# Shaping a minibinder against a bacterial nucleotidyltransferase domain

The target, from a bacterial polymerase beta nucleotidyltransferase domain-containing protein: MATVPDPVNYSVQRFLAALRQRVQTAYLYGSQVRGTATEWSDIDVAVVSLDFSADLFEERLRLMRLAAQIDDRIEPHPFTPEDFNDTDPLVSEIRRTGVRIA

The starting 94-residue minibinder: MKLEIDDEEDVDELWEKLIEEVKVDPDALKEVMEEVVAKFLEILPKFNEEESKYLKRRFRLKLLEELYKFGDDLDKDDLEEAYKKLERLIREER

Here is the predicted structure of the unmutated complex.
């Protein structure tokens, strides 16, 4: 039924609310949007923010640790707006198949 | 090798066992990590879907932590590229 709360959405919104950075936009992608997800599947979340530093390696580690505290299925992928462009094959996939959630 | 998986402690133990089996130059961090990932992928088929998905998630986090901890001498862009390559090898849904 369309009005029943989605547990995946609840976890993702808690994660986004816990971020220190202001979210410019965010996408759900991967198995959750392709309809192939099981109970144990990753919840792939792309987060685009001007507040991420150029050290995306450290930012990713920080986000993965935060996600593990909230729902360890969440797999966050940080981008700056500059990095969120079509030269990255992952960005192309997200833009083609992702669902905007912020 | 036989592992019983229950949580974070088992992943750390798995990592240590795999790293001990690596025979490349320890100064070649990227090559060490590639070999560890290859060995992880060799044992992964022993597990059911639930266990495999859990192990993949925990192993990716562990890999990121180890690269960060021991990669101080590497360019951050090189570390990110190495992580993305290894992450892709682990994730079958990409």
């Amino acid at each position: 039924m369309a009005t029943v709360p989605d547990p995946v959405n609840y976890s993702v919104q808690r994660f986004l609310a816990a971020l220190r950075q202001r979210v410019q936009t965010a996408y759900l992608y991967g198995s959750q949007v392709r309809g192939t997800a099981t109970e144990w599947s990753d919840i792939d979340v792309a987060v685009v923010s001007l507040d991420f530093s150029a050290d995306l390696f450290e930012e990713r580690l920080r986000l993965m640790r935060l996600a593990a505290q909230i729902d360890d299925r969440i797999e966050p992928h940080p981008f700056t707006p500059e990095d969120f462009n079509d030269t990255d094959p992952l960005v192309s996939e997200i833009r083609r198949t992702g669902v905007r959630i912020a | 090798m036989k592992l019983e998986i229950d949580d974070e402690e088992d992943v750390d133990e798995l990592w240590e066992k795999l790293i001990e089996e690596v025979k490349v130059d320890p100064d070649a961090l990227k090559e060490v990590m590639e070999e560890v990932v290859a060995k992880f992928l060799e044992i992964l088929p022993k597990f059911n879907e639930e266990e495999s998905k859990y192990l993949k998630r925990r192993f990716r986090l562990k890999l990121l932590e180890e690269l960060y901890k021991f990669g101080d001498d590497l360019d951050k862009d090189d570390l990110e590229e190495a992580y993305k390559k290894l992450e892709r090898l682990i994730r079958e849904e990409r």

The target site had an acidic patch (D42, D44, D72 and E75) near W40, and a hydrophobic helical face (F57, L61 and M64) bordered by D55, R60 and R65. The binder met both with helices 3 and 4.

All structures and binding effects here were computed, not measured. Each mutant was built from and compared with the best design so far, called the reference.

## The helical face and its charged neighbours

The binder was altered by L to A at position 64, K to S at 76 and R to K at 91, and its predicted grip tightened. On helix 3, A64 kept only target F57 from leucine's broad footprint. On helix 4, K91 kept a salt bridge to target D44 but lost D42, while S76 gained hydrogen bonds to target D55 and the backbone of L56 and F57. Those bonds may have outweighed the losses. This mutant became the reference.

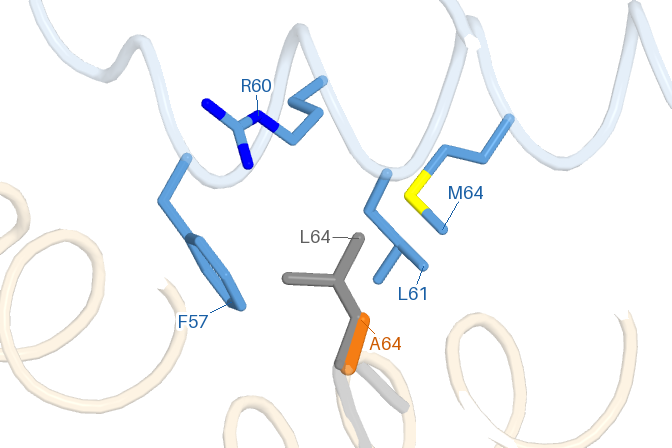
L to A at binder position 64, with the old side chain gray, the new one orange, and target F57, R60, L61 and M64 blue. Here and below, any dashes link polar atoms that lie close in one sampled model; the discussion ignores those that don't recur across predictions.

Against the reference, R to Y at position 58, R to K at 60, Y to H at 68 and E to K at 87 gave far weaker predicted binding. No reliable pose emerged, leaving only the old contacts as clues. Binder Y68 had rested against target F57, E58 and L61, which a smaller histidine might cover poorly. Binder E87 had paired with target R60, which lysine could repel.

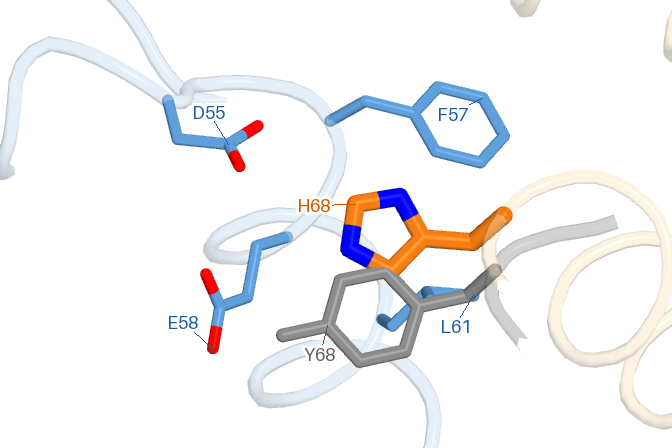
Y to H at binder position 68, beside target F57, E58 and L61.

Grafting R to N at position 57 and K to P at 91 onto the reference greatly loosened its modelled grip, and its placement became uncertain. Binder R57 had bridged to target D42 and D72 and hydrogen-bonded to the backbone of W40 and D72. Asparagine lacks that reach and charge, while proline would remove the bridge to target D44 and might distort helix 4.

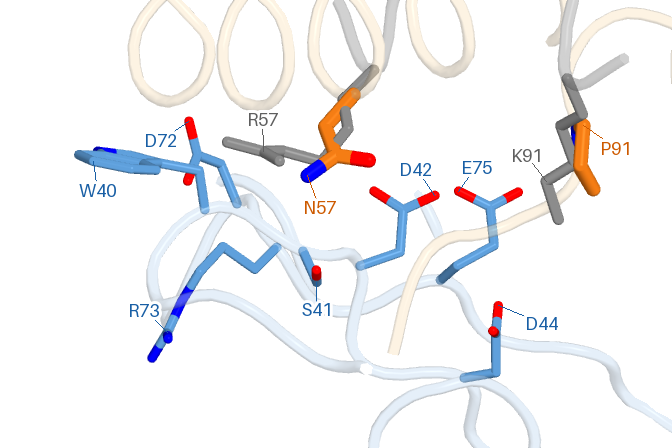
R to N at binder position 57 and K to P at 91, overlaid on the reference pose near target W40, D42, D44 and D72.

The mutant with E to T at position 80 and K to D at 84 gained predicted affinity. On helix 4, T80 only grazed the target, but D84 formed a salt bridge with target R60 where lysine had lacked a steady partner. That pairing plausibly helped, though neither substitution was tested alone. Despite losing A64's contact with target F57 and S76's hydrogen bond to target D55, this became the reference.

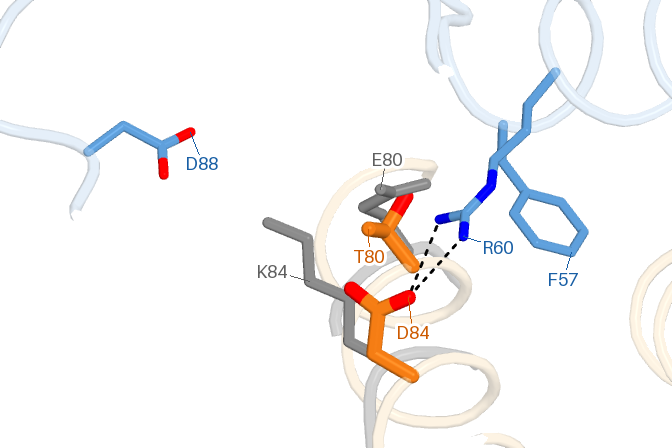
E to T at binder position 80 and K to D at 84, with target F57, R60 and D88.

The binder was changed by R to Y at position 60 and A to F at 64, which sharply loosened its predicted grip. Binder R60 had paired with target D42 and E75, and A64 had sat against target M64. The new arrangement was unresolved, but lost charge and crowding by aromatic rings are both possible causes.

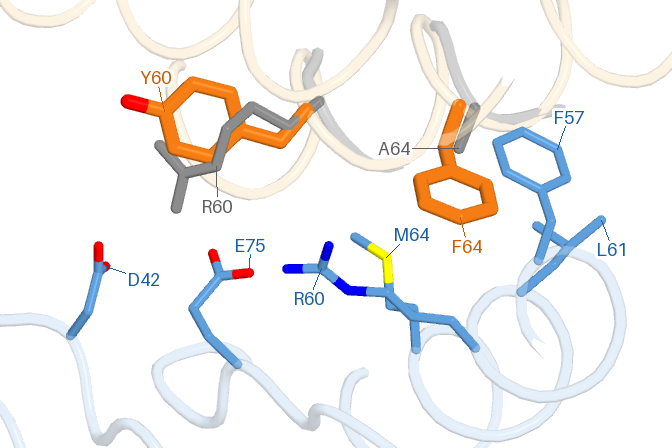
A to F at binder position 64 and R to Y at 60, among target D42, F57, M64 and E75.

Compared with the reference, R to E at position 60, Y to F at 68 and D to K at 84 were computed to bind far more weakly, with no dependable pose. In the old geometry, binder E60 would face target D42 and E75, and binder K84 would face target R60, turning attraction into repulsion. F68 also lacked the hydroxyl for bonding to target E58.

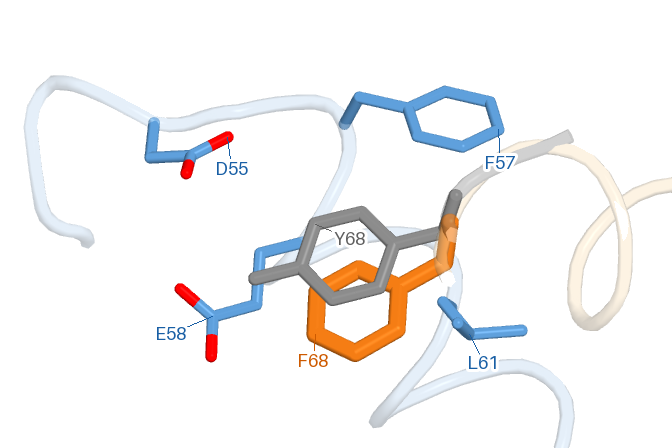
Y to F at binder position 68, placed on the reference pose beside target F57, E58 and L61.

## Around target F57 and W40

Introducing Y to E at position 54, S to F at 76, L to Y at 79 and T to L at 80 greatly weakened the predicted hold, and the binder could not be placed reliably. Rings at 76 and 79 may have been too bulky where serine had met the target backbone and leucine had touched target F57. E54 also put an acid where tyrosine had leaned on target D72.

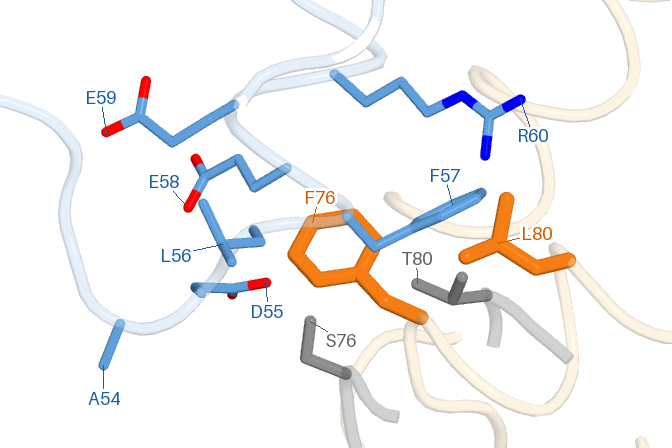
S to F at binder position 76 and T to L at 80, overlaid on the reference pose near target D55, L56, F57 and R60.

The mutant carrying E to M at position 50, R to E at 57, R to Y at 60 and K to Y at 91 lost much of its predicted affinity. Its contacts could not be trusted, but it had shed every positive side chain that bridged to the target's acidic patch, a likely explanation.

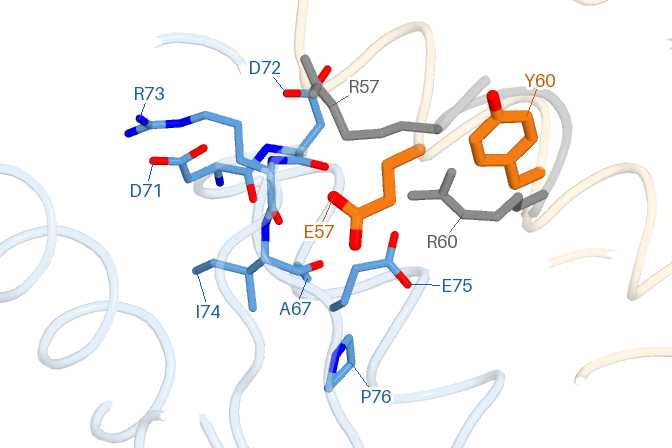
R to E at binder position 57 and R to Y at 60, set on the reference pose by target D72, R73 and E75.

Helix 4 was altered by S to H at position 76, Y to V at 83, E to G at 87 and K to Q at 91, leaving the modelled grip far looser. No clear pose remained. Valine probably could not replace Y83's ring against target F57 and R60, and the charges that had paired with target R60 and D42 were gone. Glycine may also have destabilized the helix.

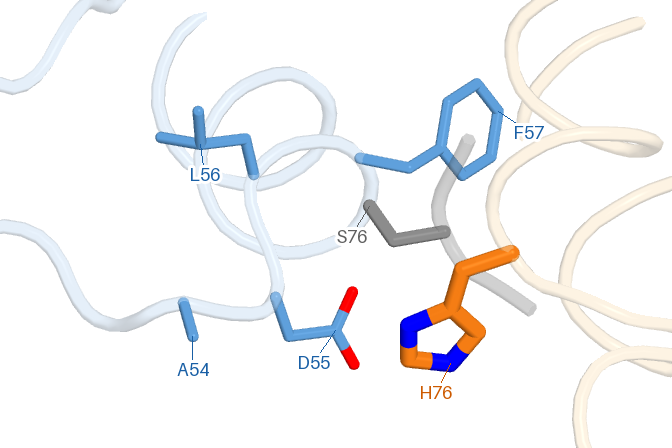
S to H at binder position 76, superimposed on the reference pose near target D55, L56 and F57.

Relative to the reference, K to P at position 53, A to V at 64, L to M at 79 and D to L at 84 made predicted binding far weaker. With the geometry uncertain, one suspect is proline within helix 3, where K53 had lain against target W40. Another is the loss of D84's pairing with target R60.

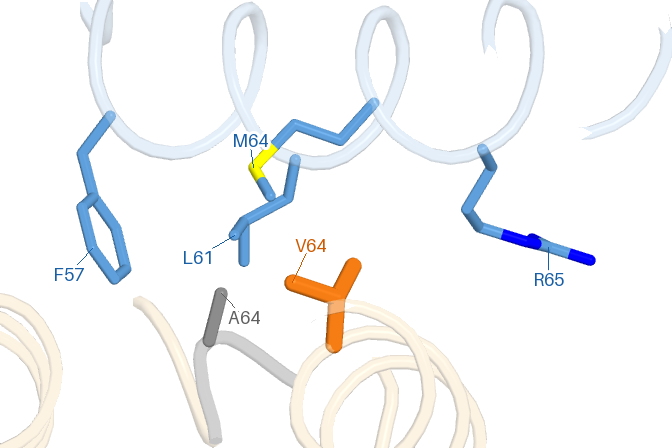
A to V at binder position 64, with target F57, L61, M64 and R65.

## From the acidic patch to target M64

Grafting in K to S at position 53, R to K at 60, L to M at 61 and K to A at 91 left the predicted grip about the same. Binder K60 preserved the bridges to target D42 and E75, suggesting that either positive side chain could serve, and M61 still met target M64. S53 only brushed target W40, and A91 had no stable partner. The reference stayed.

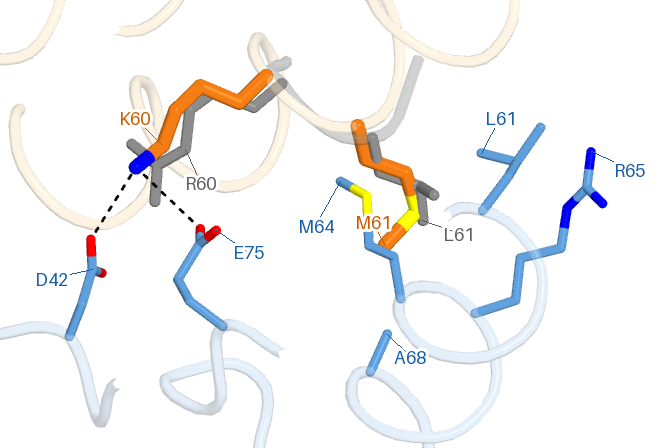
L to M at binder position 61 and R to K at 60, near target D42, M64 and E75.

The mutant with Y to E at position 54, L to I at 61, S to E at 76 and D to S at 84 lost predicted affinity. Binder I61 still met target M64, but E54 scarcely reached target D72, E76 lost the backbone bond to target L56 while keeping that to F57, and S84 gave up the bridge to target R60. Any of these losses could have contributed.

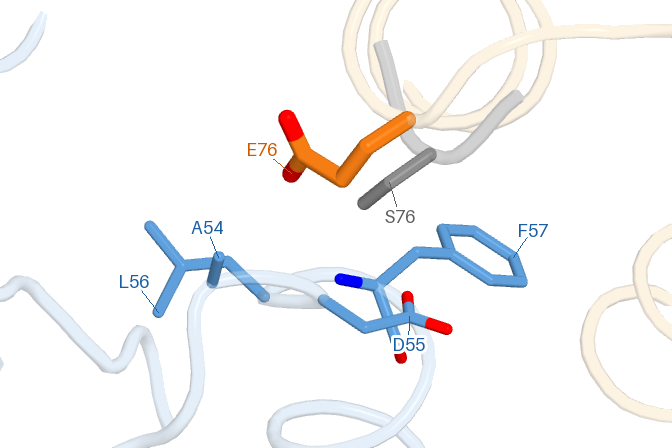
S to E at binder position 76, beside target A54, D55, L56 and F57.

The binder was altered by R to K at position 57 and R to Y at 60, and its computed grip loosened greatly. K57 bridged to target D42 and E75 but lost arginine's backbone hydrogen bonds and its bridge to target D72. Y60 merely skimmed target M64 and E75. One lysine apparently could not do the work of both arginines.

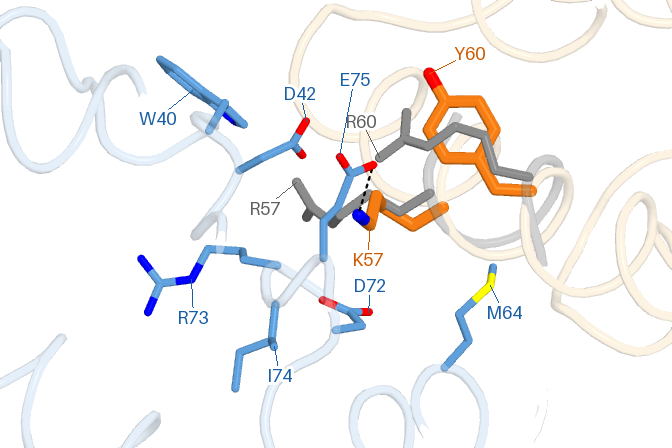
R to K at binder position 57 and R to Y at 60, with target W40, D42, D72 and E75.

Against the reference, R to A at position 58, R to Q at 60, L to F at 61 and E to R at 65 gave far weaker predicted binding and no settled pose. Neutral Q60 could not form the old salt bridges, and binder R65 would confront target R65, formerly glutamate's partner. Both charge changes may have hurt.

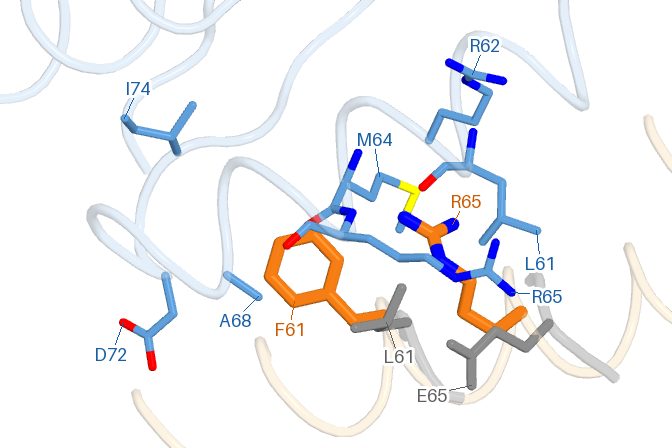
L to F at binder position 61 and E to R at 65, laid over the reference pose near target L61, M64 and R65.

## The W40 and D55 loops

Adding I to L at position 5, E to K at 50, K to Q at 53 and G to R at 71 improved the predicted grip. Binder K50 and Q53 lay against target W40 as their predecessors had, while L5 and R71 made no lasting target contact. Elsewhere, binder K91 gained a bridge to target D44, but the substituted residues' own contacts did not explain the improvement. All four substitutions entered the reference.

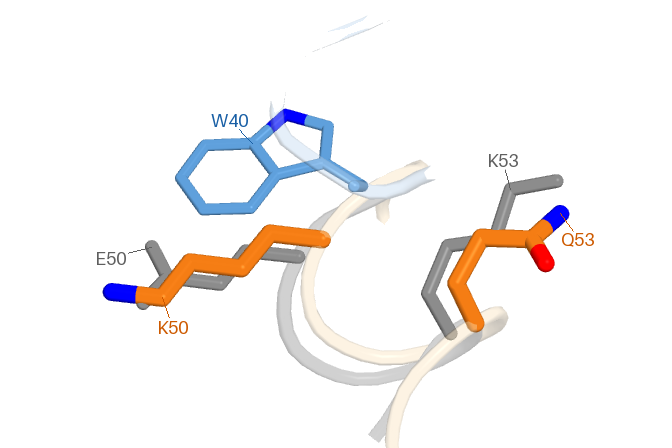
K to Q at binder position 53 and E to K at 50, beside target W40.

The mutant with V to L at position 32, M to V at 33 and L to A at 79 suffered a large drop in predicted affinity. A79 hardly reached target F57, and binder S76 lost its hold on target D55, L56 and F57, although binder R71 gained a bridge to D55. Leucine's bulk may have seated this end of helix 4. The substitutions at 32 and 33, on helix 2 and outside the interface, could also have disturbed the fold.

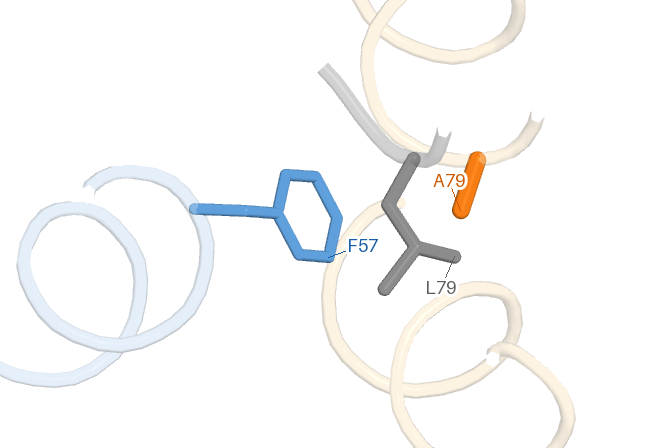
L to A at binder position 79, next to target F57.

The binder was changed by K to Q at position 50, E to K at 65, S to T at 76 and E to F at 87, and its predicted grip stayed roughly as it was. Q50 still touched target W40, and T76 reproduced serine's hydrogen bonds. K65 traded a salt bridge for like-charge proximity to target R65. F87 lost the bridge to target R60 but replaced an acid near target E75 with a packing contact, perhaps compensating. The reference was retained.

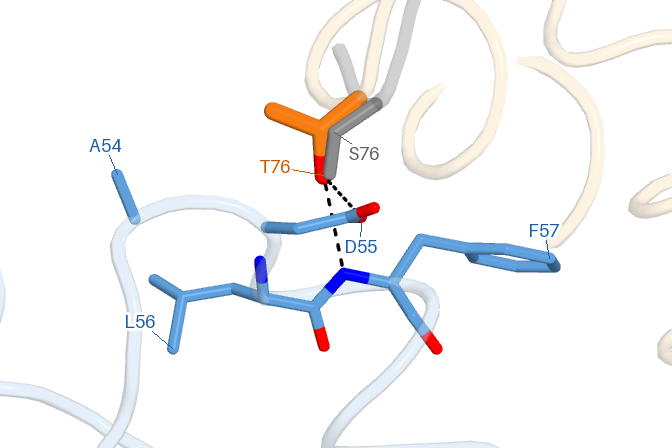
S to T at binder position 76, with target A54, D55, L56 and F57.

## The whole interface

The best design, predicted to bind far better than the start: MKLELDDEEDVDELWEKLIEEVKVDPDALKEVMEEVVAKFLEILPKFNEKESQYLKRRFRLKLAEELYKFRDDLDSDDLTEAYDKLERLIKEER

It carried L5, K50, Q53, A64, R71, S76, T80, D84 and K91, all introduced in groups, so none earned individual credit.

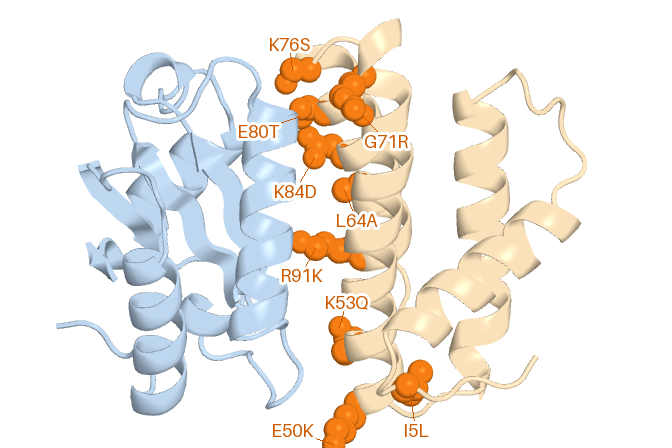
The final complex, with the target pale blue, the binder pale orange and side chains that differ from the start as orange spheres.

At the target's acidic patch, the predictions favor arginine at binder position 57, offering both charge and backbone hydrogen bonds, and arginine or lysine at 60. Lysine at 91 added salt bridges but appeared dispensable. Opposite target R60, they favor an acid at binder position 84.

Around target F57, they favor substantial hydrophobic side chains (binder Y68, L79 and Y83), with serine or threonine at 76 to bond to the nearby backbone. Against target M64, leucine or methionine at 61 and a small alanine at 64 fitted. Binder positions 50 and 53 accepted several polar residues beside target W40.

The predictions argue against neutral or acidic residues at binder positions 57 and 60, rings at 64 or 76, shrinking the side chains around target F57, and proline in the binding helices, though each was seen only alongside other substitutions.